Mutating a minibinder against UPF0102 protein H3C38_18160

Target, from Rhodospirillales: MTAAARRRAERRGRWSETLCVWSLRLRGWRILARDFASGRGTGAGQVDIIAARWGVLAVIEVKARDTAADALAALSGRQRRRLLRGAEAFLRHRPDLAAHDLRFDLMLVTPGRWPIHVVDAWRDGG

Starting 85-residue minibinder: QEMSPKEFIREDAKELAEEFEEEEDEEEAERIVAMIAKAFAREQPKTFVKELIKRIAIYSPELARLFEKEYKKAVAEEEEEEEEQ

This is the structural model for those sequences.
Amino acid sequence: MTAAARRRAERRGRWSETLCVWSLRLRGWRILARDFASGRGTGAGQVDIIAARWGVLAVIEVKARDTAADALAALSGRQRRRLLRGAEAFLRHRPDLAAHDLRFDLMLVTPGRWPIHVVDAWRDGG
Amino acid sequence: QEMSPKEFIREDAKELAEEFEEEEDEEEAERIVAMIAKAFAREQPKTFVKELIKRIAIYSPELARLFEKEYKKAVAEEEEEEEEQ
């Protein structure tokens, strides 16, 4: 892979998240955080997007995959638990959102296509 | 509802303008803006989009011109598709 190809891939990654944010905003979501990380140096879960709507607090992972199955296969149980801890850390910073239903979603991005929002893509312990 | 249409317009206009002004790849930025404008042409009322464009112009006149150009293009394409059906 050439240096130019790597830079293009990295730029597409940034715009993938931007498209996801706008897709959410079109659907009435309030974006609460992007690239949220709690506790510097703790290694506690980093979350791509946290958004709220209608009493739902969605923790959203952005994946450059063609299908939800491929995206879910890339997420280990350890990674899912880390994301849960990240969500809990966010809620400690925002106790006003404690009544929201916590939900874990995916957003799938492919070149030249609008993002696909996969609602309730996995559940902790479920 | 947690967000009114006015809050949506103000915050989204500012953030989009900031992301556009920070992007170094002009061709990619233009392509993404076109995709956003097309989605708005399909899903949002014209009055809402016109207000959004006005707010974008406060932060980035260049983005406002591009967004409006792409939006009008998308609306015209939609009208042609409707006539063909």
């Amino acid at each position: 892979m050439t240096a130019a190809a790597r830079r293009r891939a990295e730029r597409r990654g940034r715009w993938s998240e931007t498209l996801c944010v706008w897709s959410l905003r079109l659907r009435g979501w309030r974006i609460l955080a992007r690239d949220f990380a709690s506790g510097r140096g703790t290694g506690a879960g980093q979350v791509d997007i946290i958004a709220a709507r209608w009493g739902v607090l969605a923790v959203i992972e952005v994946k450059a995959r063609d299908t939800a199955a491929d995206a879910l296969a890339a997420l280990s149980g350890r990674q899912r638990r880390r994301l849960l801890r990240g969500a809990e850390a966010f809620l400690r910073h925002r106790p006003d959102l404690a009544a929201h239903d916590l939900r874990f979603d995916l957003m799938l991005v492919t070149p030249g296509r609008w993002p696909i929002h996969v609602v309730d893509a996995w559940r902790d312990g479920g | 509802q947690e967000m009114s249409p006015k809050e949506f317009i103000r915050e989204d206009a500012k953030e989009l303008a900031e992301e556009f002004e920070e992007e170094e790849d002009e061709e990619e930025a233009e392509r993404i803006v076109a995709m956003i404008a097309k989605a708005f042409a399909r899903e949002q009322p014209k009055t809402f989009v016109k207000e959004l464009i006005k707010r974008i112009a406060i932060y980035s006149p260049e983005l406002a011109r591009l967004f409006e150009k792409e939006y009008k293009k998308a609306v015209a394409e939609e009208e042609e598709e409707e006539e063909e059906q």

The site centered on a target helix carrying Trp15, Leu19, Trp22 and Leu26, bordered by arginines, with the target's Trp114 on a nearby loop. The binder's first two helices lay across it. All structures and effects on binding here were computed, not measured, and reflect how a predictive model judged the interface.

The first candidate, p.Glu43Gln, was predicted to leave binding essentially unchanged. Binder Glu43 had grazed target Leu26, and the uncharged glutamine only grazed target Arg27, so neither seemed to contribute much. The starting design remained the running best.

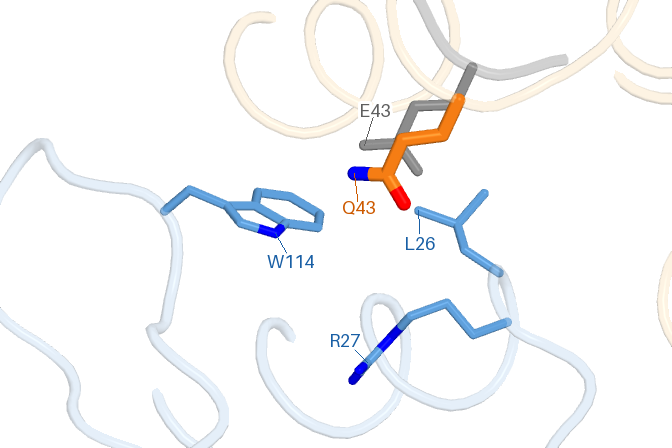
Close-up of p.Glu43Gln near target Leu26, Arg27 and Trp114, with the old side chain gray, the new one orange and target residues blue. Throughout, dashed lines are the polar contacts of just the one model drawn; some don't hold up in repeat predictions, and the text doesn't count them.

Next, p.Asp12Asn/p.Met35Ile was predicted to boost binding and became the running best. In the binder's first helix, Asn12 replaced a salt bridge to target Arg25 with hydrogen bonds to target Trp22 and Arg25. In the second, Ile35 kept methionine's contacts with target Gly112, Arg113 and Trp114. Either mutation could have been responsible.

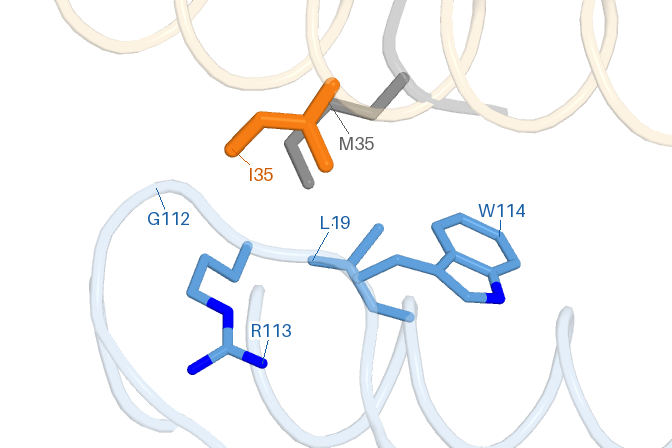
p.Met35Ile beside target Leu19, Gly112, Arg113 and Trp114.

With p.Phe40Met/p.Gln44Tyr, predicted binding diminished, and the pair was dropped. Binder Tyr44 added a hydrogen bond to the backbone of target Leu26, but Met40 lost phenylalanine's contact with target Trp22, and binder Phe48 left target Leu26. The lost hydrophobic packing may have outweighed the new bond.

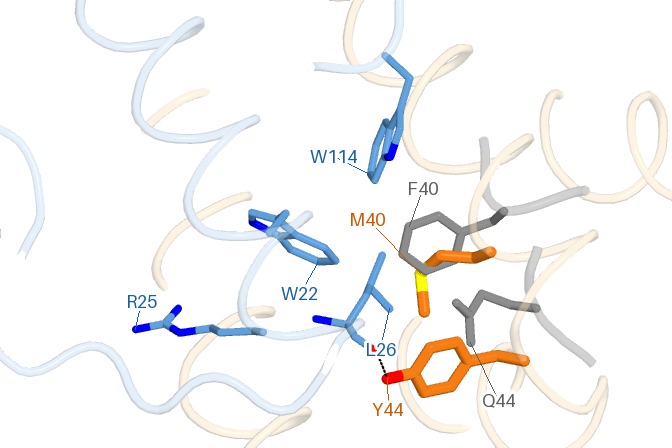
p.Phe40Met/p.Gln44Tyr with target Trp22, Arg25, Leu26 and Trp114.

At the binder's N-terminus, p.Gln1Glu was predicted to boost binding and was carried forward. Glutamine had only skimmed target Gly28 and Arg30, whereas glutamate lay against target Ala52 and Arg53 and hydrogen-bonded to target His100. Binder Met3 also gained a backbone hydrogen bond with target Gly28. A negative charge plausibly suited this basic neighborhood.

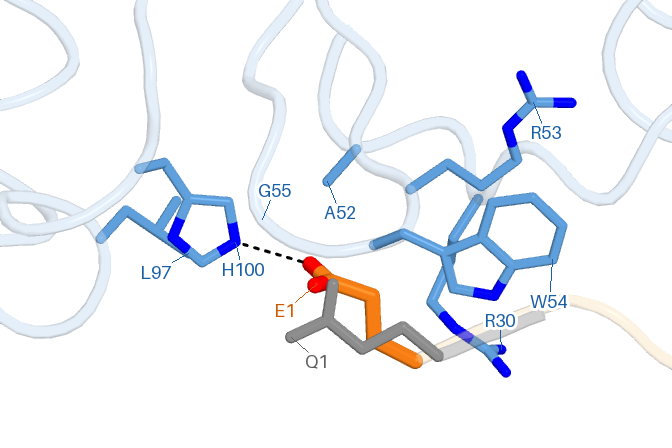
p.Gln1Glu among target Arg30, Ala52, Arg53 and His100.

Combining p.Met3Gln/p.Phe8Ile/p.Glu23Gln/p.Ile35Tyr diminished predicted binding sharply. The binder could no longer be placed reliably, leaving no new contacts to interpret. The replaced residues had spanned the site, from Met3 beside target Gly28 to Glu23 at target Arg11 and Ile35 at target Trp114, so no single culprit emerged. None was kept.

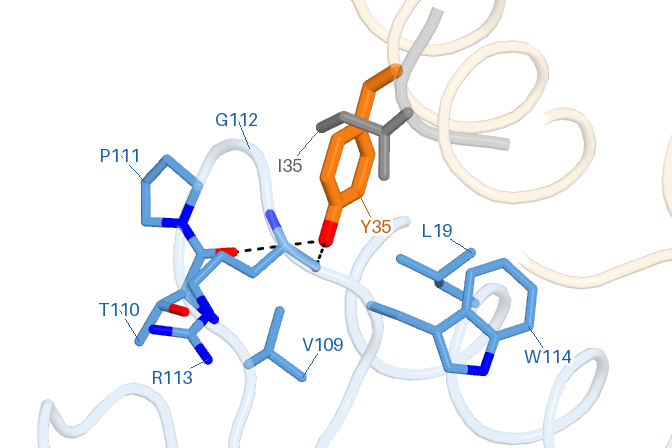
p.Ile35Tyr near target Leu19, Gly112 and Trp114.

The candidate p.Phe20Tyr/p.Ile32Val was predicted to diminish binding greatly and was discarded. Local contacts did not explain this: binder position 20 still brushed target Trp15, and Val32 touched both target Trp15 and Leu19. Farther away, the binder's N-terminus lost backbone hydrogen bonds to target Gly28 and Arg30.

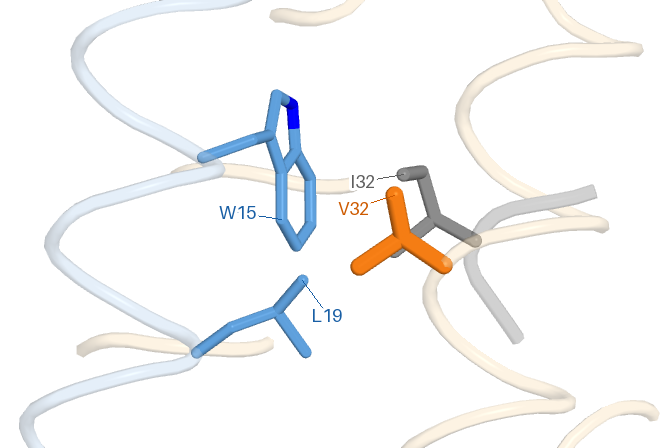
p.Ile32Val beside target Trp15 and Leu19.

For p.Leu16Met/p.Glu23Asp, predicted binding held about level, and the running best stood. Binder Met16 kept target Trp22 but lost Trp15. The shorter Asp23 retained a hydrogen bond to target Trp15 without the salt bridge to target Arg11, suggesting that this bridge was dispensable here.

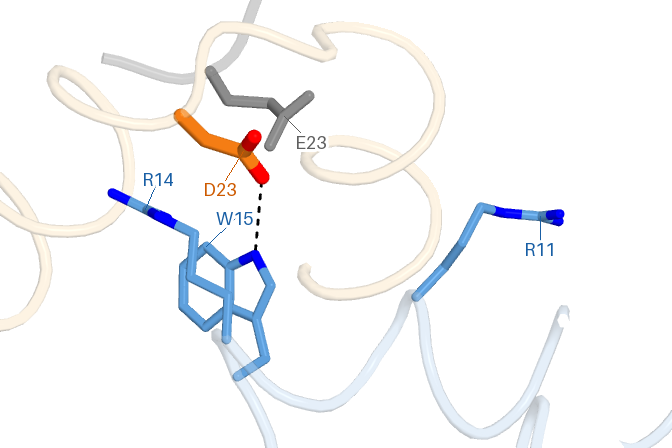
p.Glu23Asp with target Arg11, Arg14 and Trp15.

On its own, p.Phe8Ile was predicted to diminish binding and was not retained. The binder's phenylalanine had rested against target Trp22, Arg25 and Leu26, while the smaller isoleucine only grazed the last two. Binder Glu2 also lost its hold on target Gly28 and Arg30, so the N-terminus may have loosened as well.

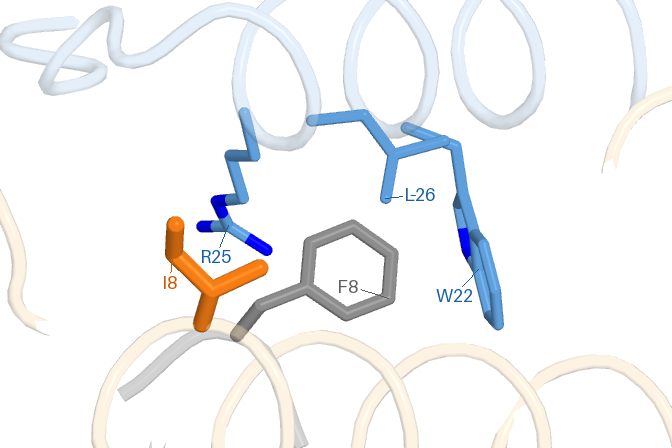
p.Phe8Ile facing target Trp22, Arg25 and Leu26.

The combination p.Glu19Asn/p.Ala29Phe/p.Ile32Tyr/p.Phe40Val boosted predicted binding and became the running best. Binder Phe29 reached target Trp15, where alanine had made no lasting contact, and Tyr32 covered both target Trp15 and Leu19. Meanwhile, Asn19 lost a hydrogen bond to target Thr18, and Val40 kept target Leu26 but not Trp22. Aromatic packing around the target's Trp15 was a plausible source of the gain, though untested in isolation.

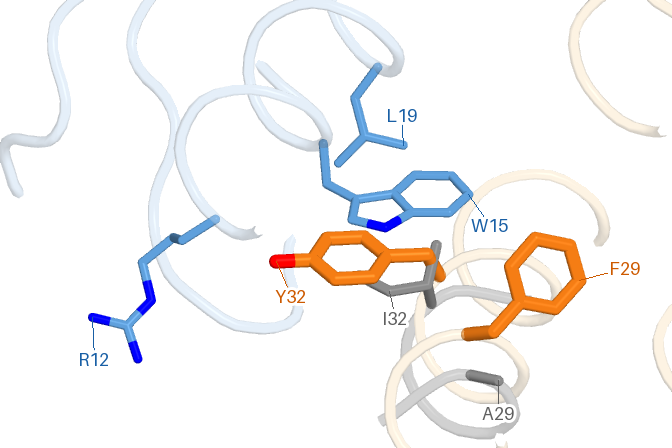
p.Ala29Phe/p.Ile32Tyr around target Arg12, Trp15 and Leu19.

Introducing p.Glu2Met/p.Asn12Phe/p.Glu15Gln/p.Phe48Leu was predicted to diminish binding severely, and the set was rejected. Binder Gln15 gave up salt bridges to target Arg25 and Arg34, Phe12 lost the hydrogen bond to target Arg25, and Met2 lost one to target Trp54. Leu48 made no consistent contact. Stripping polar partners from the target's arginines probably hurt.

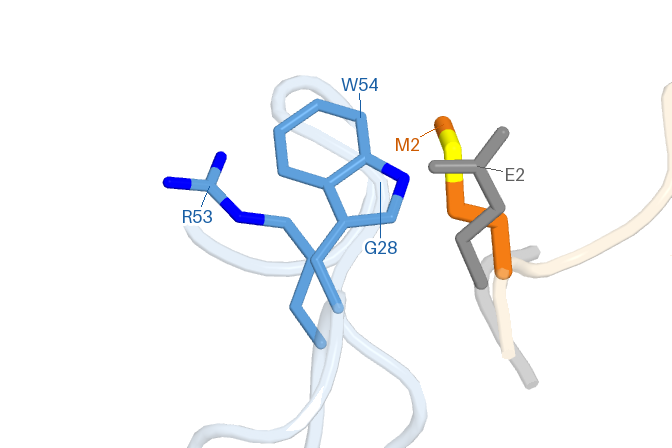
p.Glu2Met near target Gly28, Arg53 and Trp54.

With p.Glu1Arg/p.Met3Tyr/p.Glu28Met/p.Phe29Leu, predicted binding also diminished, so the running best stayed. Binder Arg1 lost its contacts with target Ala52 and His100, and Met28 traded a salt bridge to target Arg11 for contact with target Trp15. Leu29 still touched that tryptophan, and Tyr3 spread across target Gly28, Trp29 and Arg30. The extra packing perhaps could not offset a more positive binder facing a basic surface.

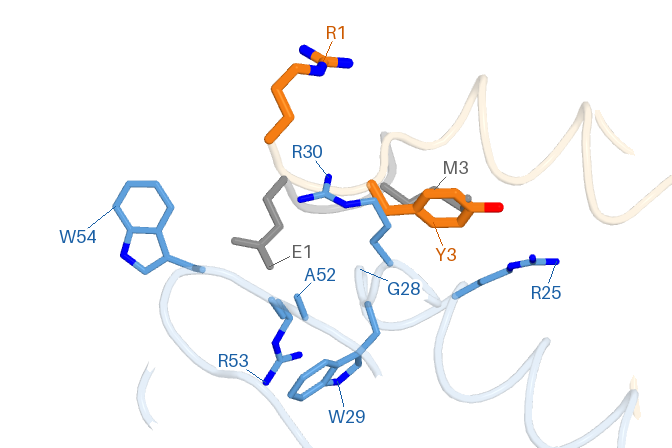
p.Glu1Arg/p.Met3Tyr with target Gly28, Trp29, Arg30 and Ala52.

The pair p.Glu43Gln/p.Gln44Lys was predicted to boost binding and was adopted. Binder Glu43, by then salt-bridged to target Arg27, gave way to a glutamine resting on target Leu26, which Lys44 also touched. Elsewhere, binder Val40 reached target Trp22, and Glu24 formed salt bridges with target Arg7 and Arg11. Gln43 alone had been neutral in an earlier background, so credit here remained uncertain.

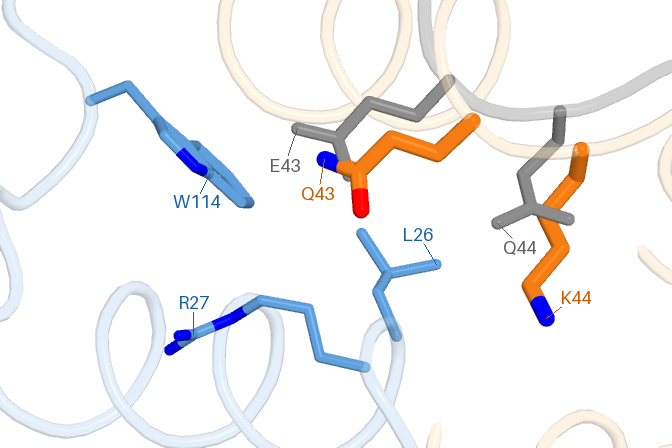
p.Glu43Gln/p.Gln44Lys beside target Leu26, Arg27 and Trp114.

The substitution p.Ala39Val brought a large predicted drop in binding and was abandoned. Both side chains touched target Trp114, but distant salt bridges from binder Glu24 and Glu28 to the target's arginines disappeared. The branched valine may have crowded the tryptophan and shifted the binder's second helix.

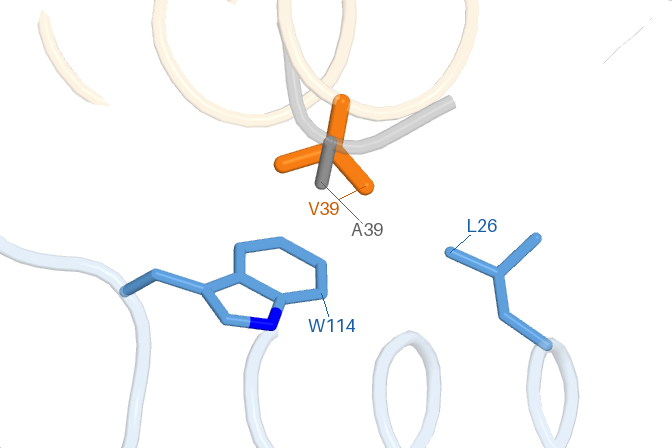
p.Ala39Val next to target Leu26 and Trp114.

One helical turn earlier, p.Ile35Asn was predicted to diminish binding strongly and was likewise dropped. The binder's isoleucine had spanned target Leu19, Gly112 and Trp114, but asparagine touched only Trp114. A small polar amide was probably a poor match for this hydrophobic patch.

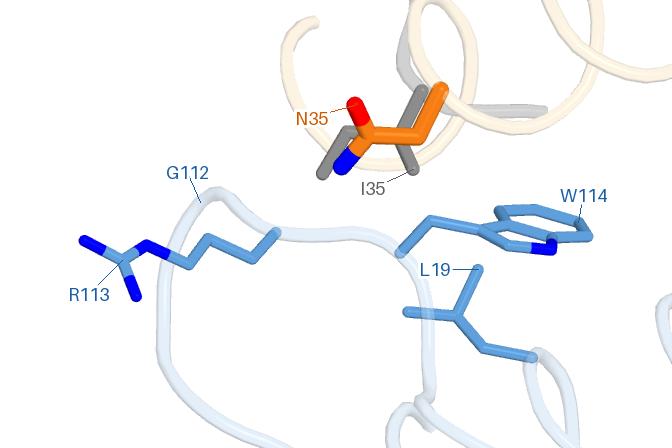
p.Ile35Asn with target Leu19, Gly112, Arg113 and Trp114.

Predicted binding fell steeply with p.Met3Ile/p.Glu23Arg/p.Glu28Leu/p.Ile36Tyr, which was not kept. Binder positions 23 and 28 both lost salt bridges to target Arg11, with Arg23 finding no stable partner and Leu28 leaning on target Arg12 and Trp15. Ile3 left target Arg25, and Tyr36 exchanged target Leu19 for Leu26 and Trp114. Charge repulsion or added bulk could have contributed.

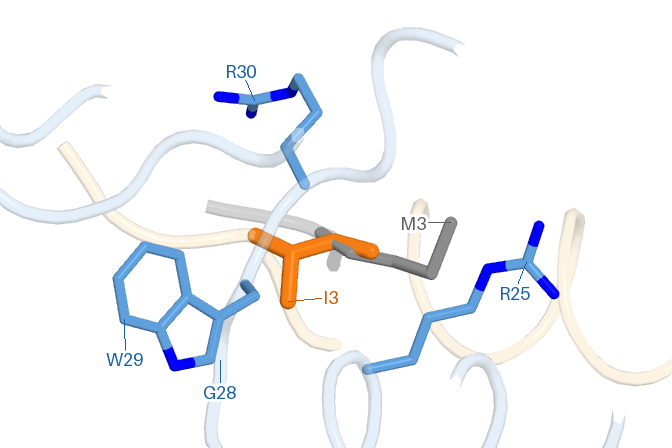
p.Met3Ile near target Arg25, Gly28, Trp29 and Arg30.

The candidate p.Gln43Val was predicted to diminish binding, leaving the running best in place. Glutamine had lain against target Leu26, which the shorter valine scarcely reached, so length may have mattered more than hydrophobicity. The binder's N-terminus also lost hydrogen bonds to target Trp54 and His100.

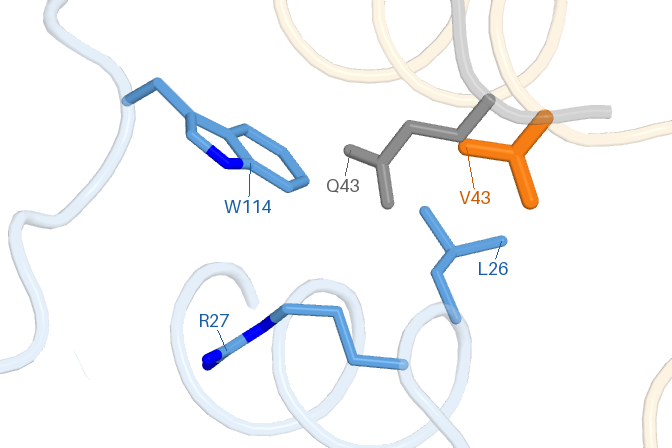
p.Gln43Val beside target Leu26, Arg27 and Trp114.

Tried again on the current running best, p.Phe8Ile was predicted to boost binding and was kept. Binder Ile8 gave up target Trp22 but this time sat firmly against target Arg25 and Leu26, while binder Met3 gained contacts with target Gly28, Trp29 and Arg30. The reversal suggested that the smaller side chain helped only when the surrounding binder could settle around it.

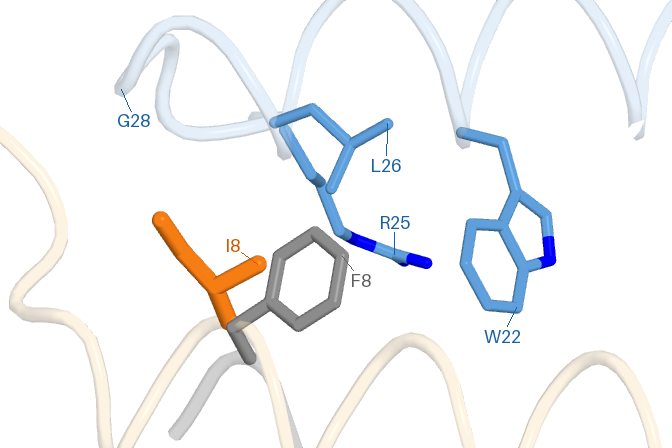
p.Phe8Ile with target Trp22, Arg25, Leu26 and Gly28.

That candidate was the overall best, with a confidently modelled interface and far better predicted binding than the start. It carried p.Gln1Glu/p.Phe8Ile/p.Asp12Asn/p.Glu19Asn/p.Ala29Phe/p.Ile32Tyr/p.Met35Ile/p.Phe40Val/p.Glu43Gln/p.Gln44Lys.

Final sequence: EEMSPKEIIRENAKELAENFEEEEDEEEFERYVAIIAKAVARQKPKTFVKELIKRIAIYSPELARLFEKEYKKAVAEEEEEEEEQ

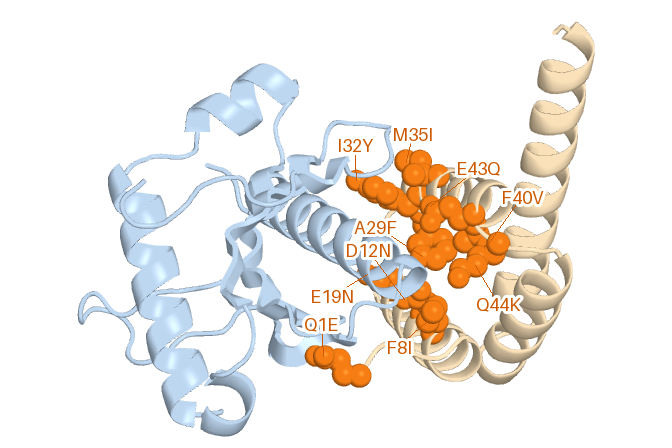
The final complex, with the target pale blue, the binder pale orange and side chains differing from the start as orange spheres.

Overall, the predictions favored a hydrophobic center with polar, mostly acidic edges. The best binder placed aromatics at 29 and 32 against target Trp15, and aliphatic residues at 8, 16, 36 and 40 along target Leu19, Trp22 and Leu26, although the preference at 8 depended on background. Single mutations supported hydrophobic isoleucine at 35 and small alanine at 39 against target Trp114, glutamine over valine at 43, and glutamate at 1 near target His100.

Evidence from combined mutations also favored keeping binder Asn12 and Glu15 as partners for target Arg25, and acids at 23 and 28 near target Arg11. The changes to avoid, by these predictions, were a small polar residue at 35, extra bulk at 39, and removing or reversing several of the negative charges facing the target's arginines.